Designing a minibinder against Synechocystis sll1735

A threonine, part hydroxyl and part methyl, stands exposed on a helix at the centre of this binding site. Its surroundings are similarly mixed, with small polar and nonpolar side chains bordered by a few acidic ones. The target is sll1735, an uncharacterized protein from Synechocystis sp.

Target sequence: MPNIVEIAVSDERFSTLVTAVTAANLVDVLQSPGPFTVFAPTDTAFAKLPPGTITTLVQNIPQLARILTYHVVAGKFTQADLCRLSTVDSVEGSPIAIDCTEGFEVKNATVIIPDIEADNGIIHVIDNVILMG

Starting binder, 70 residues in three helices: SLRNMLRRHIRRFLASEGIKLTSKQLNRATDILIDMYVEVKKNPHRADEIQAKKVKEFLDYVAEAKAANQ

Folding the sequences together gives this model.
Amino acid sequence: MPNIVEIAVSDERFSTLVTAVTAANLVDVLQSPGPFTVFAPTDTAFAKLPPGTITTLVQNIPQLARILTYHVVAGKFTQADLCRLSTVDSVEGSPIAIDCTEGFEVKNATVIIPDIEADNGIIHVIDNVILMG
Amino acid sequence: SLRNMLRRHIRRFLASEGIKLTSKQLNRATDILIDMYVEVKKNPHRADEIQAKKVKEFLDYVAEAKAANQ
Repeated sequence: MPNIVEIAVSDERFSTLVTAVTAANLVDVLQSPGPFTVFAPTDTAFAKLPPGTITTLVQNIPQLARILTYHVVAGKFTQADLCRLSTVDSVEGSPIAIDCTEGFEVKNATVIIPDIEADNGIIHVIDNVILMG
Repeated sequence: SLRNMLRRHIRRFLASEGIKLTSKQLNRATDILIDMYVEVKKNPHRADEIQAKKVKEFLDYVAEAKAANQ
């Protein structure tokens, strides 16, 4: 069973995410035993950000790392697990609001592919980048 | 290989930012991030220092390569 990083790297929909995680030096963290739950934005999700946002963030690695770790939760949380919660704490430390009343939403994003199993956790594919605040 | 997969991801990311590198330039840009990954694994206590240096090197090279292609 592939780990979270291997799944992301093998899928061309995550090119921005893979590049950002590499630049922020989070590859080894996300390959560690965890377990982790990752809300993974697609390239289409990143394209909703203003042009040049990720290039600018790569120049400010501490802020890039905060945004990326906001997408990561310590522990293995399925859709069923998350939908019992109103919030879950990110690795960054800020809470992520959960809303399952009409689907599966995390903060401002919809989970478009839930419950992708990895060796060291779970990936939920989202349609927007989520931000603290 | 991991390098080839990262190279493809970097190419697609740069294209989304309006940047198209030659094959040799893309190889060089990819190698900077691979070197960062390798150095951090060897010296995890210096990760922040290595990352800051290598990411700057990557961005400087991409800008130089973009300018050279105009």

All structures and outcomes here come from comparing computed models, and none is measured. Each design alters the parent sequence, meaning the best one so far.

The first design is V55T, in the binder's third helix. According to the prediction, this variant binds worse than the parent sequence. Val55 rests against target Ala23, Val58 and Ile61, whereas with threonine the binder cannot be placed reliably. The two side chains are similar in shape, so the likely cost is a hydroxyl in a nonpolar patch. Val55 stays.

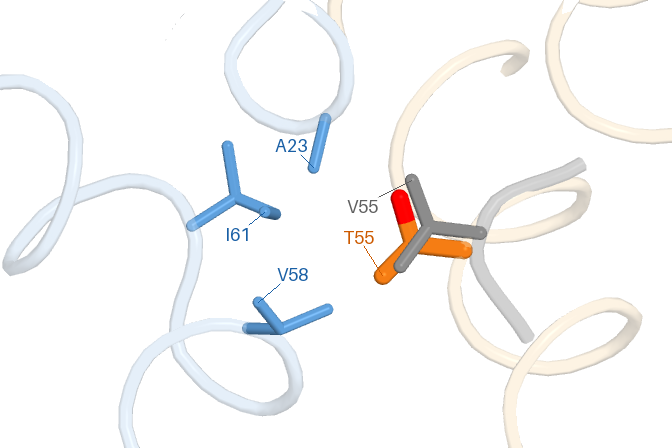
V55T beside target Ala23, Val58 and Ile61, with the old side chain gray, the new one orange and target residues blue. Here and below, any dashes link polar atoms that lie close in one sampled model; only those that persist from model to model count as bonds in the text.

The computed verdict on R3E/A15K/M36F is greatly improved binding. Binder positions 3 and 15 make no lasting target contact before or after. In the second helix, Met36 touches target Thr22 and Ala23, while Phe36 covers Ala23 and Asn25. Among other shifts, binder Ile10 gains contact with target Thr19. The ring may help reseat the binder, but no single swap can be credited. All three enter the parent sequence.

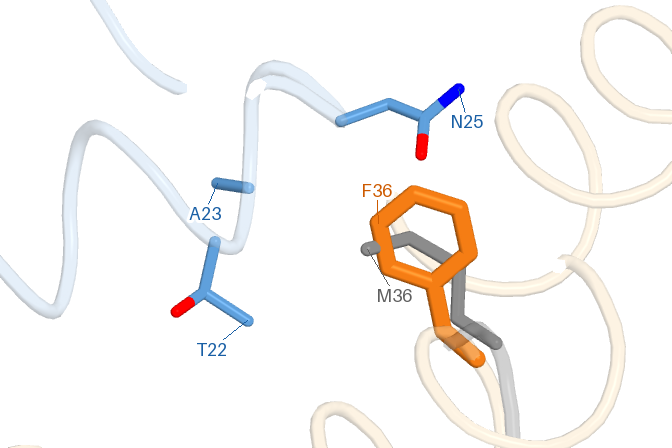
M36F with target Thr22, Ala23 and Asn25.

According to the structural model, L59S increases binding. Leu59, in the third helix, lies against target Val58 and Gln59, which serine only grazes. A small polar residue may suit this edge better, though the contacts do not explain the gain. Ser59 is kept.

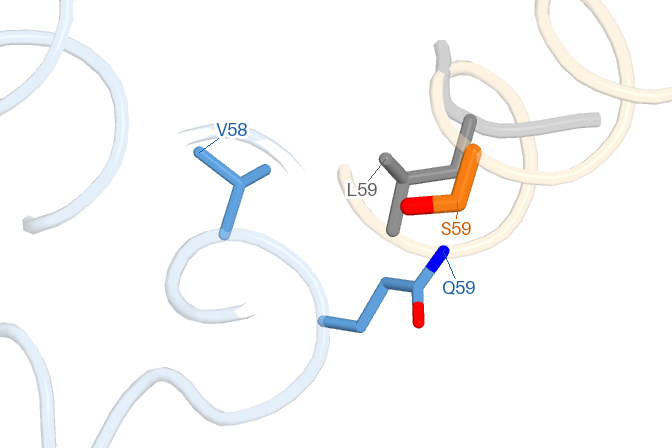
L59S with target Val58 and Gln59.

For I10T, the predicted effect on binding is strongly unfavorable. Both side chains reach from the first helix to target Thr19, but binder Gln51 loses its hydrogen bonds to the backbone of target Ala23 and Ala24. Isoleucine's larger nonpolar surface may seat the helix better, and Ile10 stays.

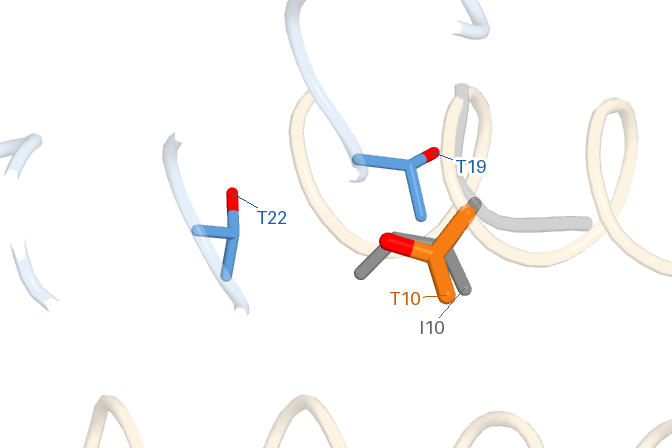
I10T with target Thr19 and Thr22.

The F13M variant is predicted to bind about as well as the parent sequence. Phe13, in the first helix, covers target Thr16, Thr19 and Ile54. Methionine reaches the same residues plus Ser15, so one large nonpolar group seems to stand in for another. The swap is not adopted.

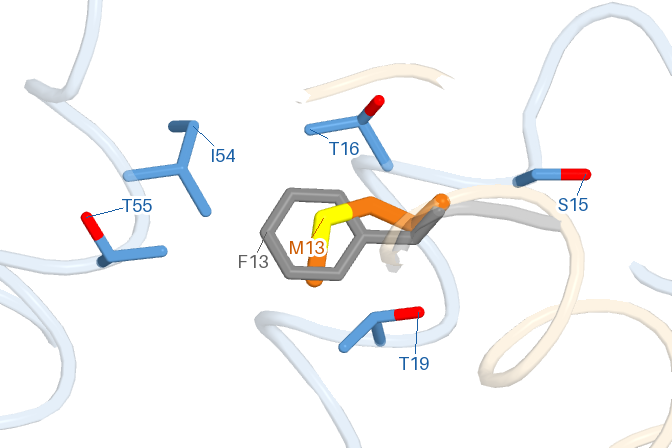
F13M with target Ser15, Thr16, Thr19, Ile54 and Thr55.

The modelled verdict on F13T is improved binding. Threonine gives up target Ile54, still touches Thr16 and Thr19, and adds hydrogen bonds to Thr19 and the backbone of Ser15 and Thr16. Binder Glu17 also gains contact with target Gly52 and a bond to the Ile54 backbone. A short hydroxyl side chain plausibly satisfies polar groups that the ring only covers. Binder Gln51 loses the same bonds as with I10T, so that loss alone is unlikely to explain the earlier result. Thr13 joins the parent sequence.

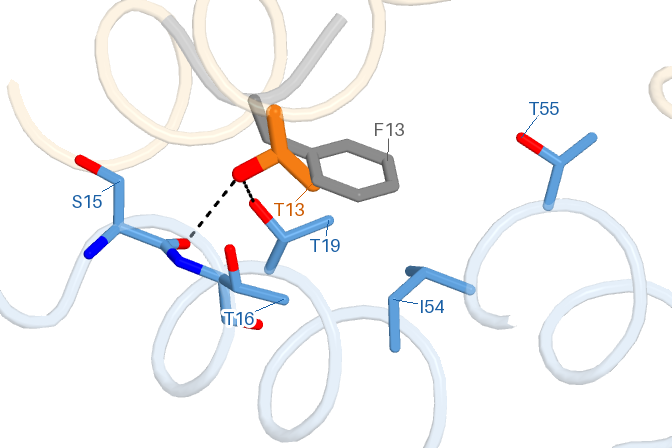
F13T with target Ser15, Thr16, Thr19, Ile54 and Thr55.

According to the structural model, L2F/T13F/E49A decreases binding. Binder Phe2 keeps leucine's contact with target Val9 and adds Val5 and Val27, while position 49 stays off the interface. Phe13 regains target Ile54 but forfeits threonine's hydrogen bonds. That reversal is the probable cause, given the previous design, and none of these swaps is kept.

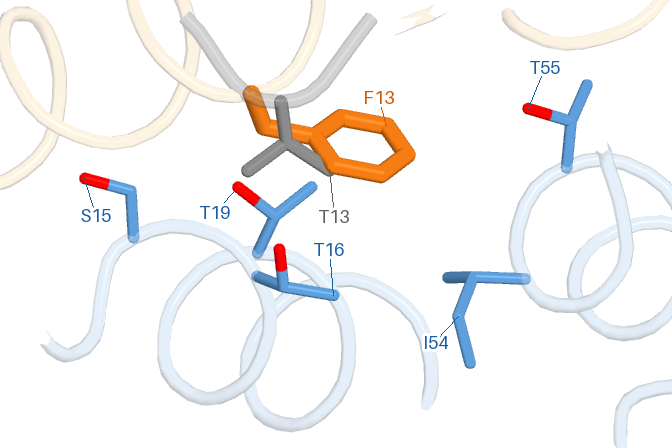
T13F with target Ser15, Thr16, Thr19, Ile54 and Thr55.

I10T is evaluated again, now alongside Thr13, and the computed call is strongly unfavorable. Ile10 leans on target Thr19 in the parent sequence, but the variant has no dependable bound arrangement to inspect. The result again suggests a need for nonpolar bulk, and Ile10 remains.

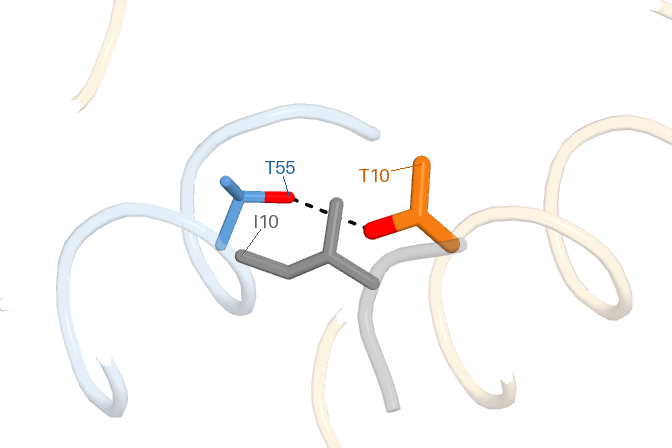
I10T, drawn with target Thr55.

According to the prediction, T13F/K54Y/A65V binds worse than the parent sequence. Unlike the lysine it replaces, binder Tyr54 engages the target, touching Ile61 and hydrogen bonding to the Val58 backbone. Binder position 65 makes no stable contact either way. The additions apparently cannot repay the loss of Thr13's hydrogen bonds, although their separate effects are unknown. The parent sequence stands.

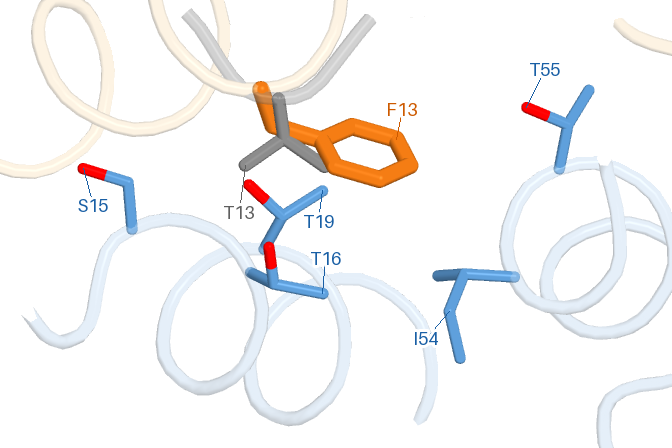
T13F near target Ser15, Thr16, Thr19, Ile54 and Thr55.

The predicted verdict on F36Q is improved binding. The ring's contacts with target Ala23 and Asn25 give way to a hydrogen bond from glutamine to the Ala23 backbone, and binder Val40 and Gln51 now meet Asn25. Either the new bond or the removal of a rigid ring could be responsible. Gln36 is carried forward.

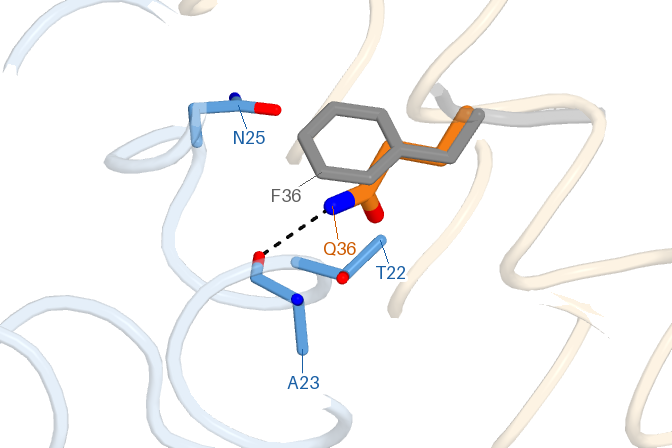
F36Q with target Thr22, Ala23 and Asn25.

In the structural model, I10T/T13M/A67K sharply decreases binding. Binder Ile10 now spans target Thr19 and Thr22, whereas Thr10 keeps only Thr19, adding a bond through its own backbone. Met13 reaches target Ile54 but lacks Thr13's hydrogen bonds, and binder position 67 remains clear of the target. Both first-helix swaps probably contribute, and the design is set aside.

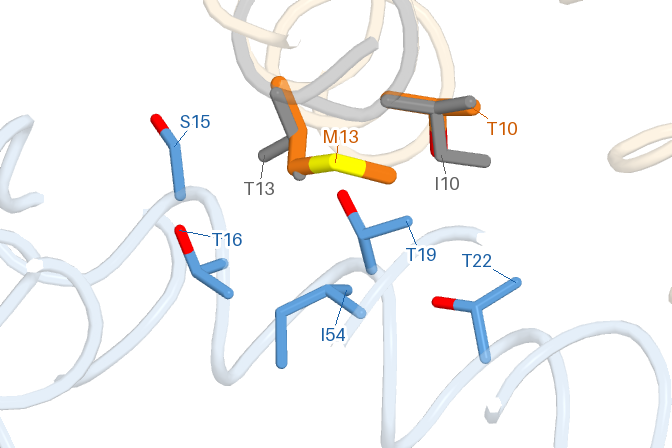
T13M and I10T with target Ser15, Thr16, Thr19, Thr22 and Ile54.

For E17T, the modelled effect on binding is strongly unfavorable. From the loop after the first helix, Glu17 touches target Gly52 and Ile54 and hydrogen bonds to the backbone of Ile54 and Thr55, as well as to the Thr55 side chain. Threonine merely brushes Thr55. It presumably lacks the reach and the carboxylate needed to accept those bonds, and Glu17 stays.

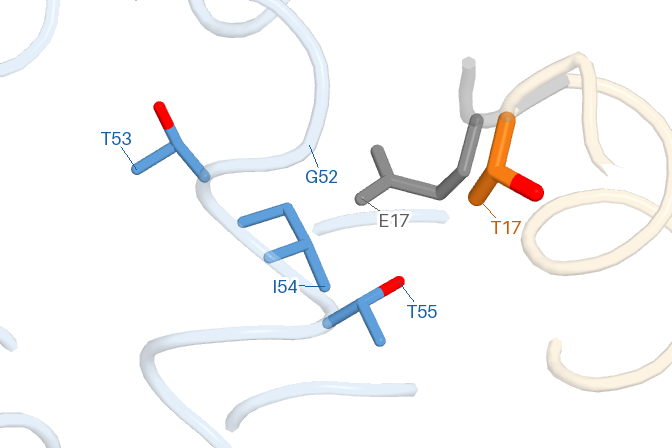
E17T with target Gly52, Thr53, Ile54 and Thr55.

The T13S variant is expected to bind worse than the parent sequence. Serine touches target Ser15 and Thr19 but makes none of threonine's hydrogen bonds, and binder Glu17 loses its bonds to the target backbone. A hydroxyl alone therefore seems insufficient, perhaps because threonine's methyl group holds it in position. Thr13 is retained.

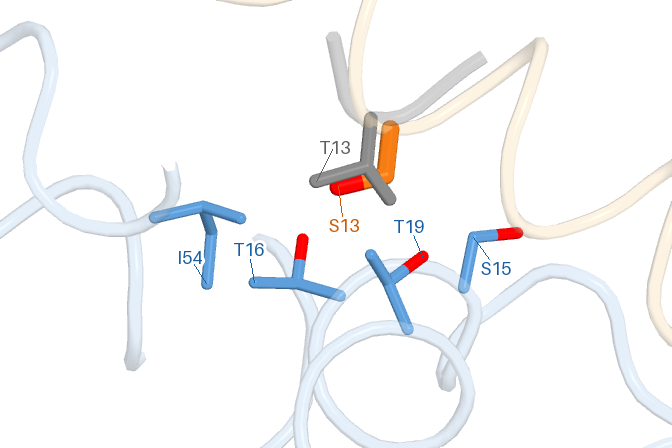
T13S with target Ser15, Thr16, Thr19 and Ile54.

The computed verdict on V62N is essentially unchanged binding. Val62, in the third helix, has no persistent target contact, and asparagine only skims target Thr55 and Gln59. The position appears peripheral, and the parent sequence keeps valine.

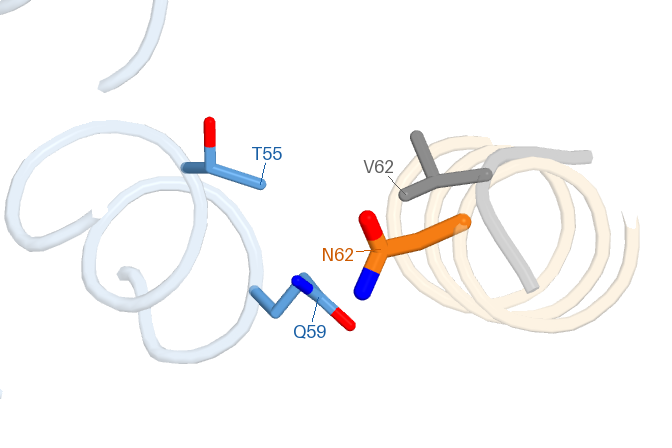
V62N with target Thr55 and Gln59.

According to the structural model, Q36L leaves binding about the same. Leucine rests on target Ala23 instead of hydrogen bonding to its backbone. Glutamine's advantage over phenylalanine may thus owe more to a smaller, nonaromatic shape than to that bond. Gln36 remains.

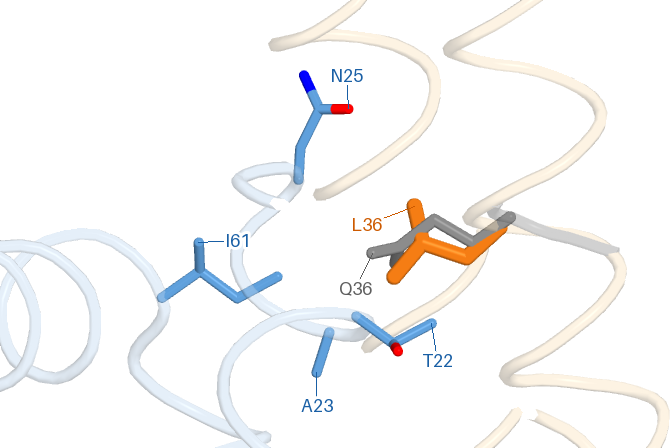
Q36L with target Thr22, Ala23, Asn25 and Ile61.

The best design overall carries R3E/F13T/A15K/M36Q/L59S relative to the start. It is predicted to bind far better than the starting binder, with a confidently modelled interface.

Final sequence: SLENMLRRHIRRTLKSEGIKLTSKQLNRATDILIDQYVEVKKNPHRADEIQAKKVKEFSDYVAEAKAANQ

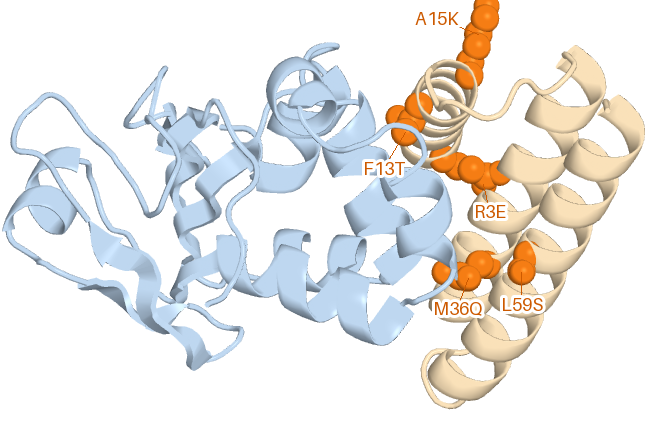
The final complex, with the target pale blue, the binder pale orange and side chains that differ from the start as orange spheres.

The predictions favor a binder whose first helix meets target Thr19 with both kinds of chemistry: nonpolar isoleucine at position 10 and hydrogen-bonding threonine at 13. They also favor glutamate at binder position 17, reaching the backbone of target Ile54 and Thr55, and valine at 55, against target Ile61. On the binder's other contact positions, glutamine or leucine suits 36, and serine is preferred to leucine at 59. Binder His9 and Tyr37 add packing in the model, while Arg12 and Lys41 form salt bridges with target Glu12 and Asp28, though no swap tests them.

The predictions argue against threonine at binder positions 10, 17 and 55, against phenylalanine at 36, and against replacing Thr13 with either serine or a large nonpolar side chain.